# Nanobody design against a Strongyloides transthyretin-like protein

The target was a transthyretin-like family-containing protein from Strongyloides, possibly a single domain of it.

Target sequence: MQSIGVRGILKCGNEPASNVHVKLIDEDRGPDSDDLLDSSYTDHDGKFQLSGHAYELTNIDVELHILHDCNNNGKTCQREWLIRIPEKYISQDREPKKFINLGTLNLEVELEQEDKECK

Starting nanobody (numbered sequentially along the chain): QVQLVESGGGLVQAGDSLRLSCAASGRLENRYAVGWFRQALGKEREFVAVIKLFSGRTYYTDSVKGRFTISRDNAKNTVYLQMNSLKPEDTAVYYCARWRIRTSSGSGSGFSMPYWGQGTQVTVSS

Co-folded model of the target and the binder:
């Protein structure tokens, strides 16, 4: 049994990034899909907290996906950040021992290899 | 839209090796997977191999495990299929494809709206 807990705060410049879709993913389901461990939206202060667990023999491959519109200039496709969570933060229990705090992330930053998600 | 161009097919003898290439016209976004399918004459298109672009994780159909290896070169936006110990039953048109990896809590299956290349013929004679 393996588990992970992740928390943080999202901002767009000086403003909280509220109602931002955040997903915790385990990349192990198969060639066409990944497992969704948890999903939430940031609160009014831009805060999020996600946790999940998986039952498998090898270490889970955890990703945090952030889907947002910060500085998207009205474009229809949203910006997506994919963040790999290091294995050292995975707990060998059903419940995470503590949540990894990612601190405050400013979504105005442009990542060289960020993705777009279109409907 | 990113275009995919396959190359490297041909006629070879059983036991030979071939390397197929799938060159993309632009950056392959990390949320996608790129892989290979094949279609033998009179048969349905079947999955062969995939690489998930964010993690690098790979999957293979059982009949090619240990013989085929999928890999990528990020600098060239290219995905390769190294095919070793080829058999006559590997004869097919090989298609490169990309698709969006679905995030699922246990629902839905199948490959989400793949974008296909034009295909390259591989023929393995005995």

All structures and binding changes here were computed predictions, not measurements.

## 1. T103I

T103, in the binder's CDR3, hydrogen-bonded to target K23 and rested against I25. Introduced into the binder, T103I improved the predicted affinity, and this candidate became the working design.

Isoleucine gave up the hydrogen bond but touched both I25 and L36 on the target's strands. A nonpolar side chain probably suited this hydrophobic patch better than a hydroxyl did.

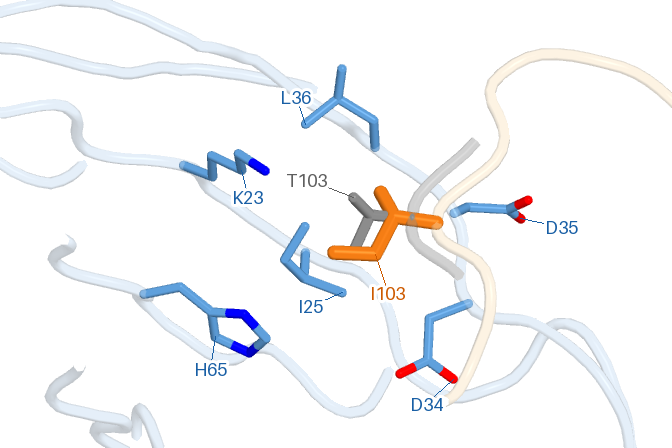
T103I beside target K23, I25 and L36, with the old side chain gray, the new one orange and target residues blue. Each close-up shows one of several predicted models, with close polar atoms joined by dashes; the text follows the consensus of the predictions, so the two can differ.

## 2. R27K/R31E/R57H

In CDR1, R27 formed a salt bridge with target D115, and R31 paired with E80 while lying against H65 and L82. R57, in CDR2, paired with target E27 and D61. After R27K/R31E/R57H, the binder was predicted to bind far more loosely.

No reliable pose emerged. Removing positive charge from an acidic interface, and placing a glutamate near target E80, were plausible causes.

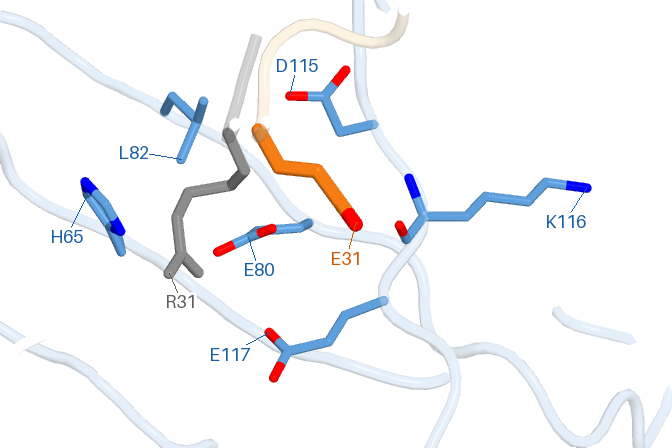
R31E with target H65, E80, L82 and D115.

## 3. R102Q/S109R/G110N

In CDR3, R102 made backbone hydrogen bonds with target D32 and D34, a salt bridge with D32 and a contact with S33. S109 grazed D32, and the G110 backbone bonded to it. The predicted effect of R102Q/S109R/G110N on binding was neutral, and the edits were not kept.

Q102 and N110 preserved the backbone bonds, and R109 leaned on target D32. The salt bridge disappeared, suggesting that the main chain mattered more here.

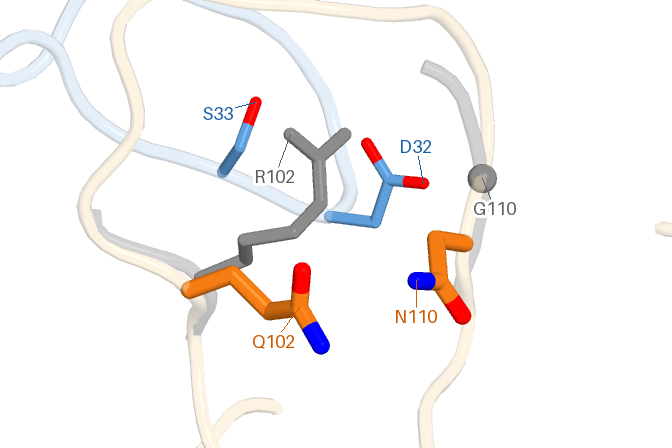
R102Q and G110N with target D32 and S33.

## 4. R31L/I101M

R31 paired with target E80 and lay against H65 and L82, while I101 in CDR3 touched S33 and D34. The model suggested that R31L/I101M left affinity far lower than before.

The complex could not be placed with confidence. Leucine could not replace the salt bridge to target E80, a likely cost, though I101M may also have contributed.

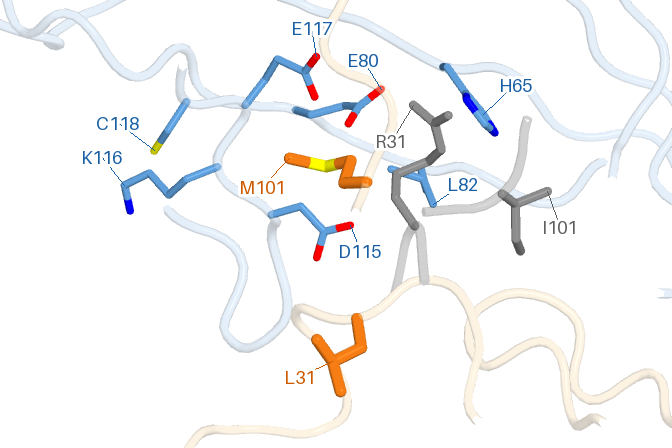
R31L/I101M laid onto the earlier design's pose, with target H65, E80, L82 and D115.

## 5. R27P/F54Y/G110L

R27 engaged target Q113, E114 and D115. F54, in CDR2, sat against target E63, L82, I83 and R84, and G110 bonded to D32. Predicted binding was diminished by R27P/F54Y/G110L.

P27 made no lasting contact, and neighboring CDR1 residues lost contacts with target D115. Y54 kept L82 but shifted toward target E27 and hydrogen-bonded to D34, while L110 only brushed D32. Any of these disruptions could have explained the decline.

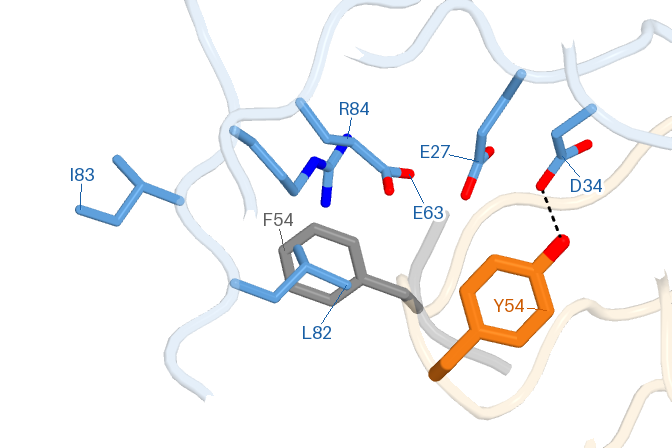
F54Y among target E27, D34, E63, L82 and R84.

## 6. R102K

R102 held target D32 and D34 through its backbone, and also paired with D32 and touched S33. With R102K introduced, the predicted affinity was conserved, and the working design stayed unchanged.

Lysine retained the backbone bonds and the S33 contact without the salt bridge. As with glutamine earlier, that charge pair appeared dispensable.

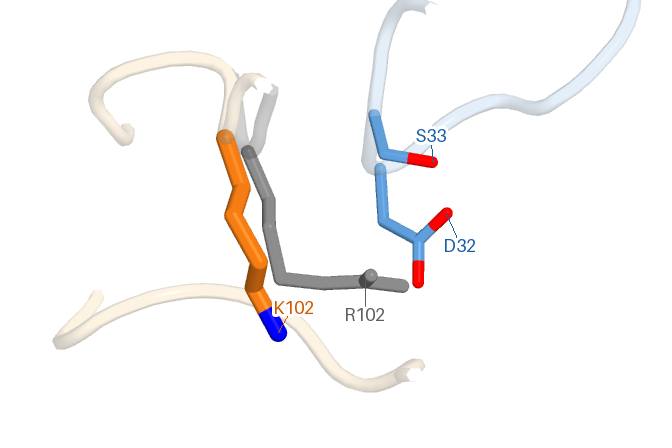
R102K next to target D32 and S33.

## 7. S55A

S55, in CDR2, hydrogen-bonded to target E27. After S55A, the binder was expected to bind about as before, and the edit was not adopted.

Alanine only skimmed target E27, E63 and R84. Binder R57 also let go of target E27 and touched D28. The serine's hydrogen bond apparently added little.

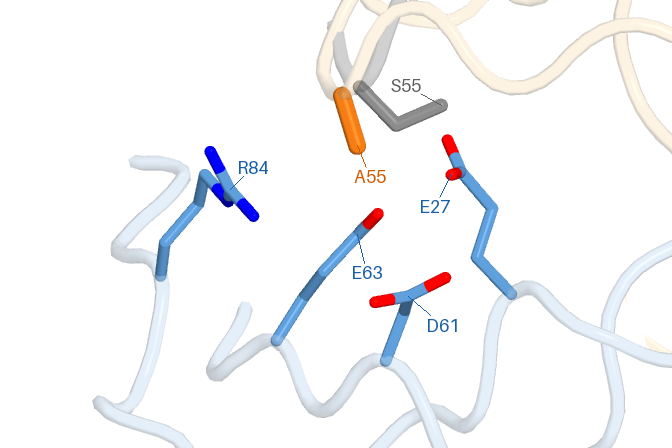
S55A with target E27, D61, E63 and R84.

## 8. Y59G/I103L

Y59, in CDR2, lay against G30 and P31 of a target loop, and I103 covered target I25 and L36. The computed effect of Y59G/I103L on binding was strongly negative.

No convincing pose was found. Stripping an aromatic ring away from the target's proline seemed the more drastic change, but the differently branched leucine could not be ruled out.

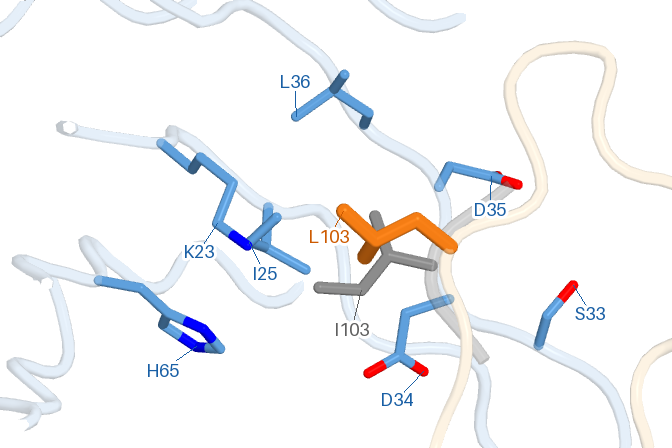
I103L with target K23, I25, L36 and H65.

## 9. F54Y/R100L/I101M

F54 sat against target E63 and L82 through R84. In CDR3, R100 formed salt bridges with target E80 and E117, and I101 touched S33 and D34. The model put affinity after F54Y/R100L/I101M far lower than before.

The binding mode was left unresolved. R100L removed a charge partner for the target's glutamates, but F54Y and I101M had each appeared in a weaker candidate already, so the cause remained open.

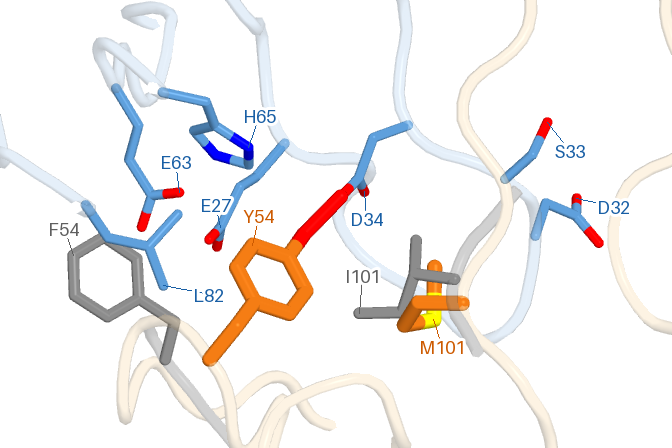
F54Y and I101M with target S33, D34, E63 and L82.

## 10. N30L/S104R

N30, in CDR1, hydrogen-bonded to the backbone of target Q113 and, through its own backbone, to D115. S104, in CDR3, made backbone bonds with target D34 and L36. Modelled binding was enhanced by N30L/S104R, and both edits entered the working design.

L30 settled against target Q113 and D115 while keeping its backbone bond. R104 likewise kept its backbone bonds and added contact with S33. Extra packing over preserved main-chain bonds may have outweighed the loss of binder R27's salt bridge, although neither edit was tested alone.

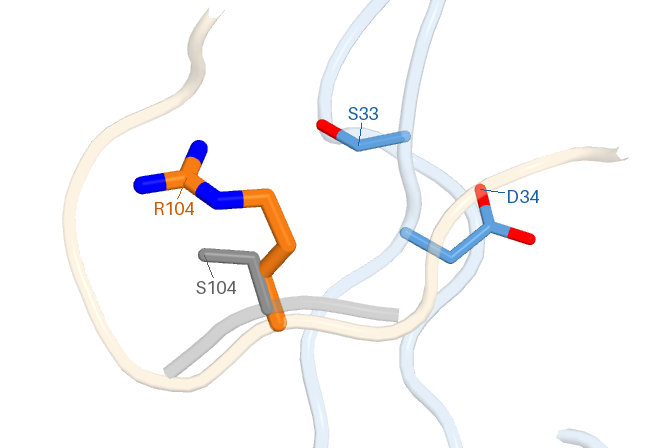
S104R alongside target S33 and D34.

## 11. L30E/R57S/R104Y

L30 rested on target Q113 and D115, R57 paired with D61, and R104 touched S33 while bonding to the D34 and L36 backbone. Introduced together, L30E/R57S/R104Y compromised the predicted affinity.

E30 kept only its backbone bond, S57 hydrogen-bonded to target E27, and Y104 leaned on target R29 with its backbone bonds intact. Every edit made the binder less positive, which probably suited the acidic surface poorly.

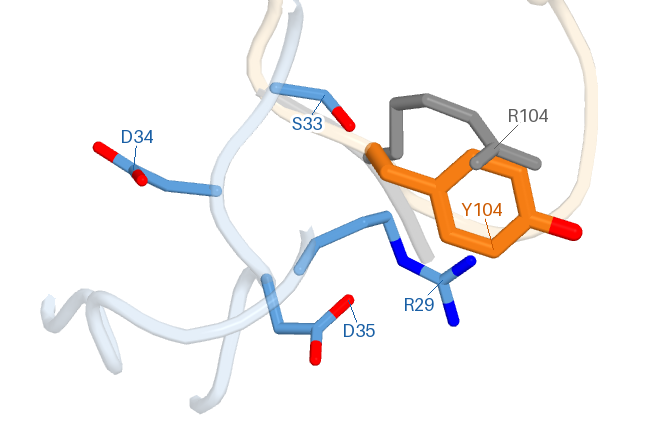
R104Y with target R29, S33 and D34.

## 12. R100S/S107N

R100 formed a salt bridge with target E117, while S107, also in CDR3, had no stable contact. After R100S/S107N, the binder likely bound more loosely, according to the prediction.

S100 merely grazed target D32, and N107 still made no stable contact. Binder R31 also lost its hold on target E80 and L82. R100S was the likelier cause, hinting that this arginine helped position R31 too.

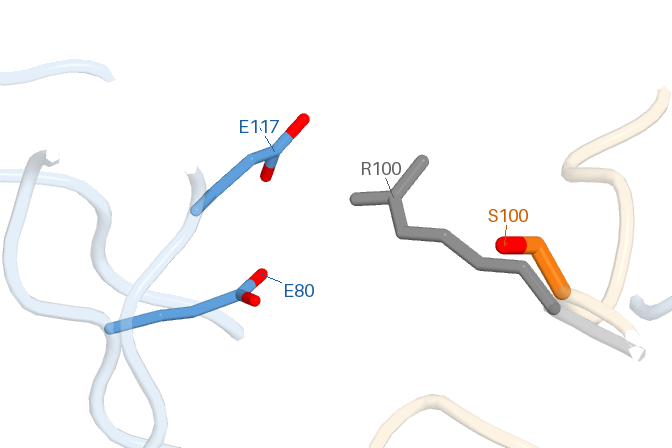
R100S with target E80 and E117.

## 13. E29G/R102K/S105R

E29, in CDR1, bonded to the backbone of target K116 but pressed its negative charge close to D115. R102 lay along target D32 to D34, and S105 in CDR3 had no regular partner. The predicted effect of E29G/R102K/S105R was positive, and all three edits were carried into the working design.

G29 removed the like-charge contact, K102 matched the arginine's contacts, and R105 lightly touched target L36 and S39. Binder R104 gained a salt bridge with D32. Since R102K alone had been neutral earlier, relief of repulsion or the added positive charge was the more probable explanation.

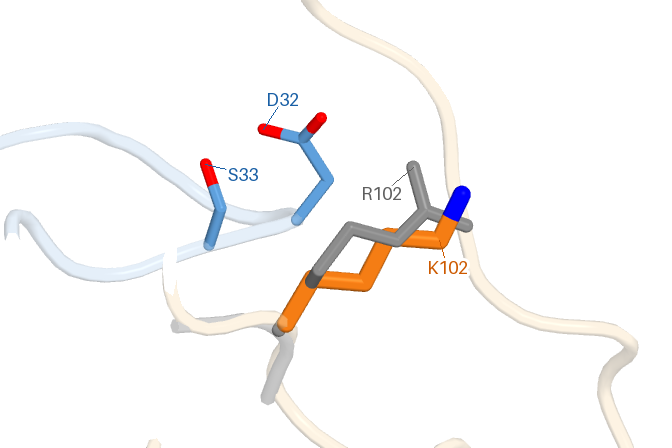
R102K beside target D32 and S33.

## 14. R31A/V50W

R31 paired with target E80 and lay against H65 and L82, and V50 in CDR2 touched P31. The model suggested that R31A/V50W left affinity lower than before.

A31 made only a backbone bond to target D115. W50 still touched P31, but binder K52, Y59 and R104 each lost a contact in that region. Both the missing arginine and crowding by tryptophan were plausible costs.

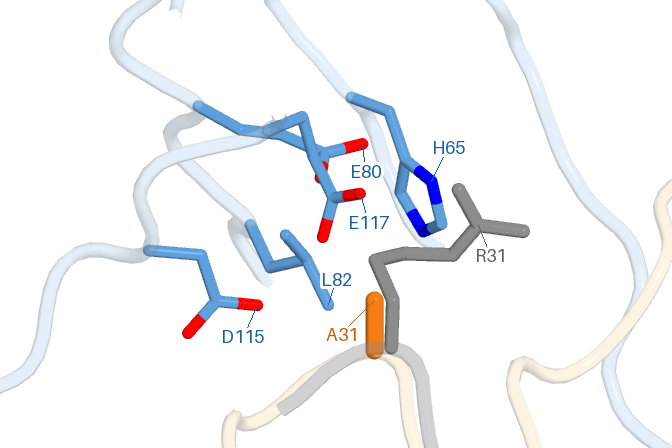
R31A with target H65, E80, L82 and D115.

## 15. I103W/F111D

I103 covered target I25 and L36, and F111, also in CDR3, lay against P31 and D32. Predicted binding was sharply diminished by I103W/F111D.

W103 reached further, adding target K23, D34 and H65, but D111 made no persistent contact and binder K52 lost its contact with P31. Replacing a ring with an acid beside target D32 was probably costly, and the tryptophan may also have been too large.

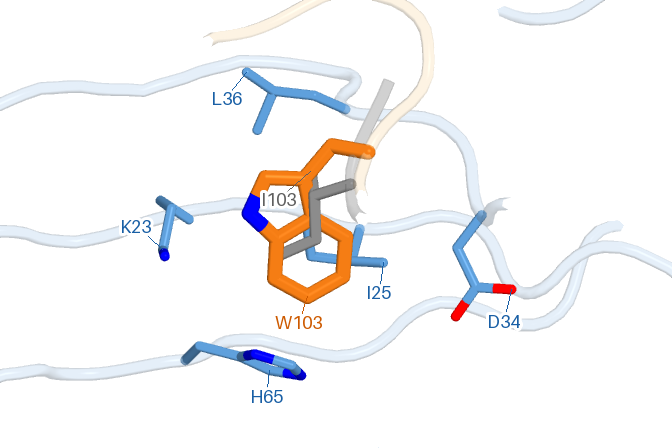
I103W among target K23, I25, D34, L36 and H65.

## 16. S55Y/R100Y/G110R

S55 hydrogen-bonded to target E27, R100 paired with E117, and G110 bonded to D32. Introducing S55Y/R100Y/G110R severely compromised the computed affinity.

Y55 spread across target E27, D61, V62 and R84, while Y100 and R110 made only glancing contacts. Binder R31 left target E80 for D34 and E63. That shift suggested a disturbed fit, perhaps from added bulk together with the lost R100 salt bridge.

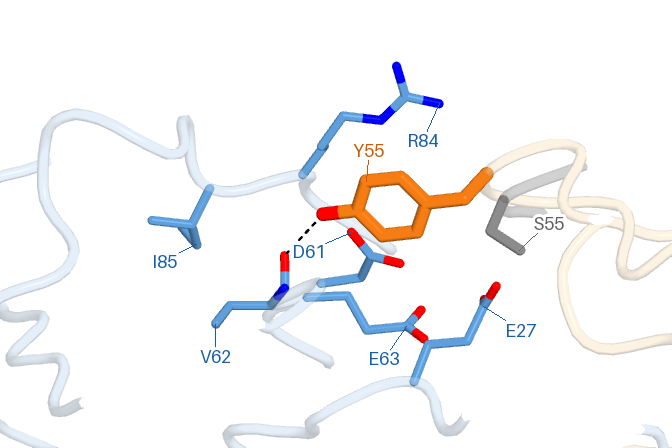
S55Y with target E27, D61, V62 and R84.

## 17. R104F/R105K/G106I

R104 paired with target D32, bonded to the D34 and L36 backbone, and touched S33 and the like-charged R29. R105 brushed target L36 and S39, and the G106 backbone bonded to R29. After R104F/R105K/G106I, the binder was expected to bind much more loosely.

F104 and I106 kept their backbone bonds and K105 rested on L36, but the D32 salt bridge vanished, as did binder W99's bond to target P31. Lost charge and a stiffer CDR3 were possible reasons, though the contacts did not fully explain so large a drop.

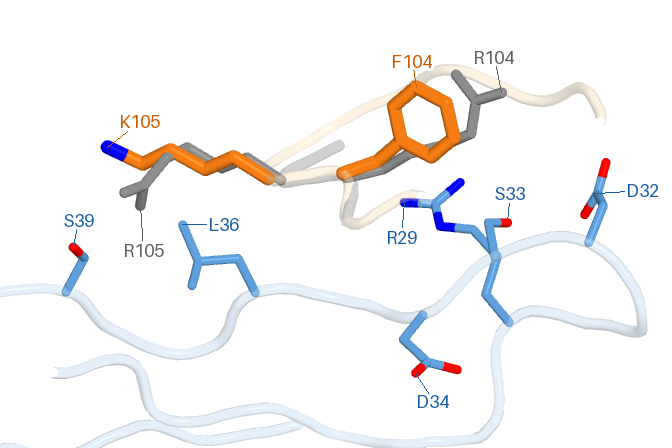
R104F and R105K with target R29, D32, S33 and L36.

## Final design

The best design was candidate 13, carrying E29G/N30L/R102K/T103I/S104R/S105R. Its predicted binding was far better than the start's, with moderate confidence in the modelled interface.

Final sequence: QVQLVESGGGLVQAGDSLRLSCAASGRLGLRYAVGWFRQALGKEREFVAVIKLFSGRTYYTDSVKGRFTISRDNAKNTVYLQMNSLKPEDTAVYYCARWRIKIRRGSGSGFSMPYWGQGTQVTVSS

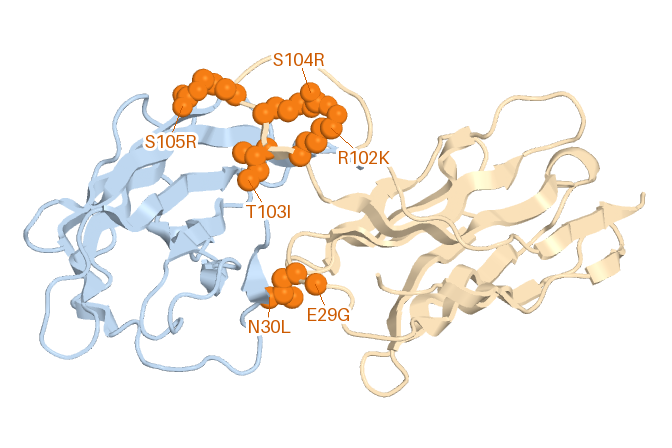
The whole final complex, with the target pale blue, the binder pale orange and side chains that differ from the start as orange spheres.

## What the predictions favored

The predictions favored a positively charged binder for this acidic surface. Binder R31 paired with target E80, R100 with E117, R27 with D115 and R104 with D32, while K52 and R57 met the acids around target E27. Every candidate that replaced R31, R57, R100 or R104 fared worse, though always alongside other edits.

They also favored nonpolar packing at specific sites. The clearest case was isoleucine at binder 103, over target I25 and L36. Binder F47, V50, Y59 and F111 surrounded target P31, F54 lay against L82 and its neighbors, and L30 rested on Q113 and D115.

Binder positions 102 and 104 paired their backbones with target D32, D34 and L36. Position 102 accepted arginine, lysine or glutamine, and position 55 accepted serine or alanine.

The changes to avoid, judged from combined edits, were acids at binder 29, 30, 31 or 111, loss of the rings around target P31, tyrosine at 54, and bulky aromatics at 50, 55, 103 or 104.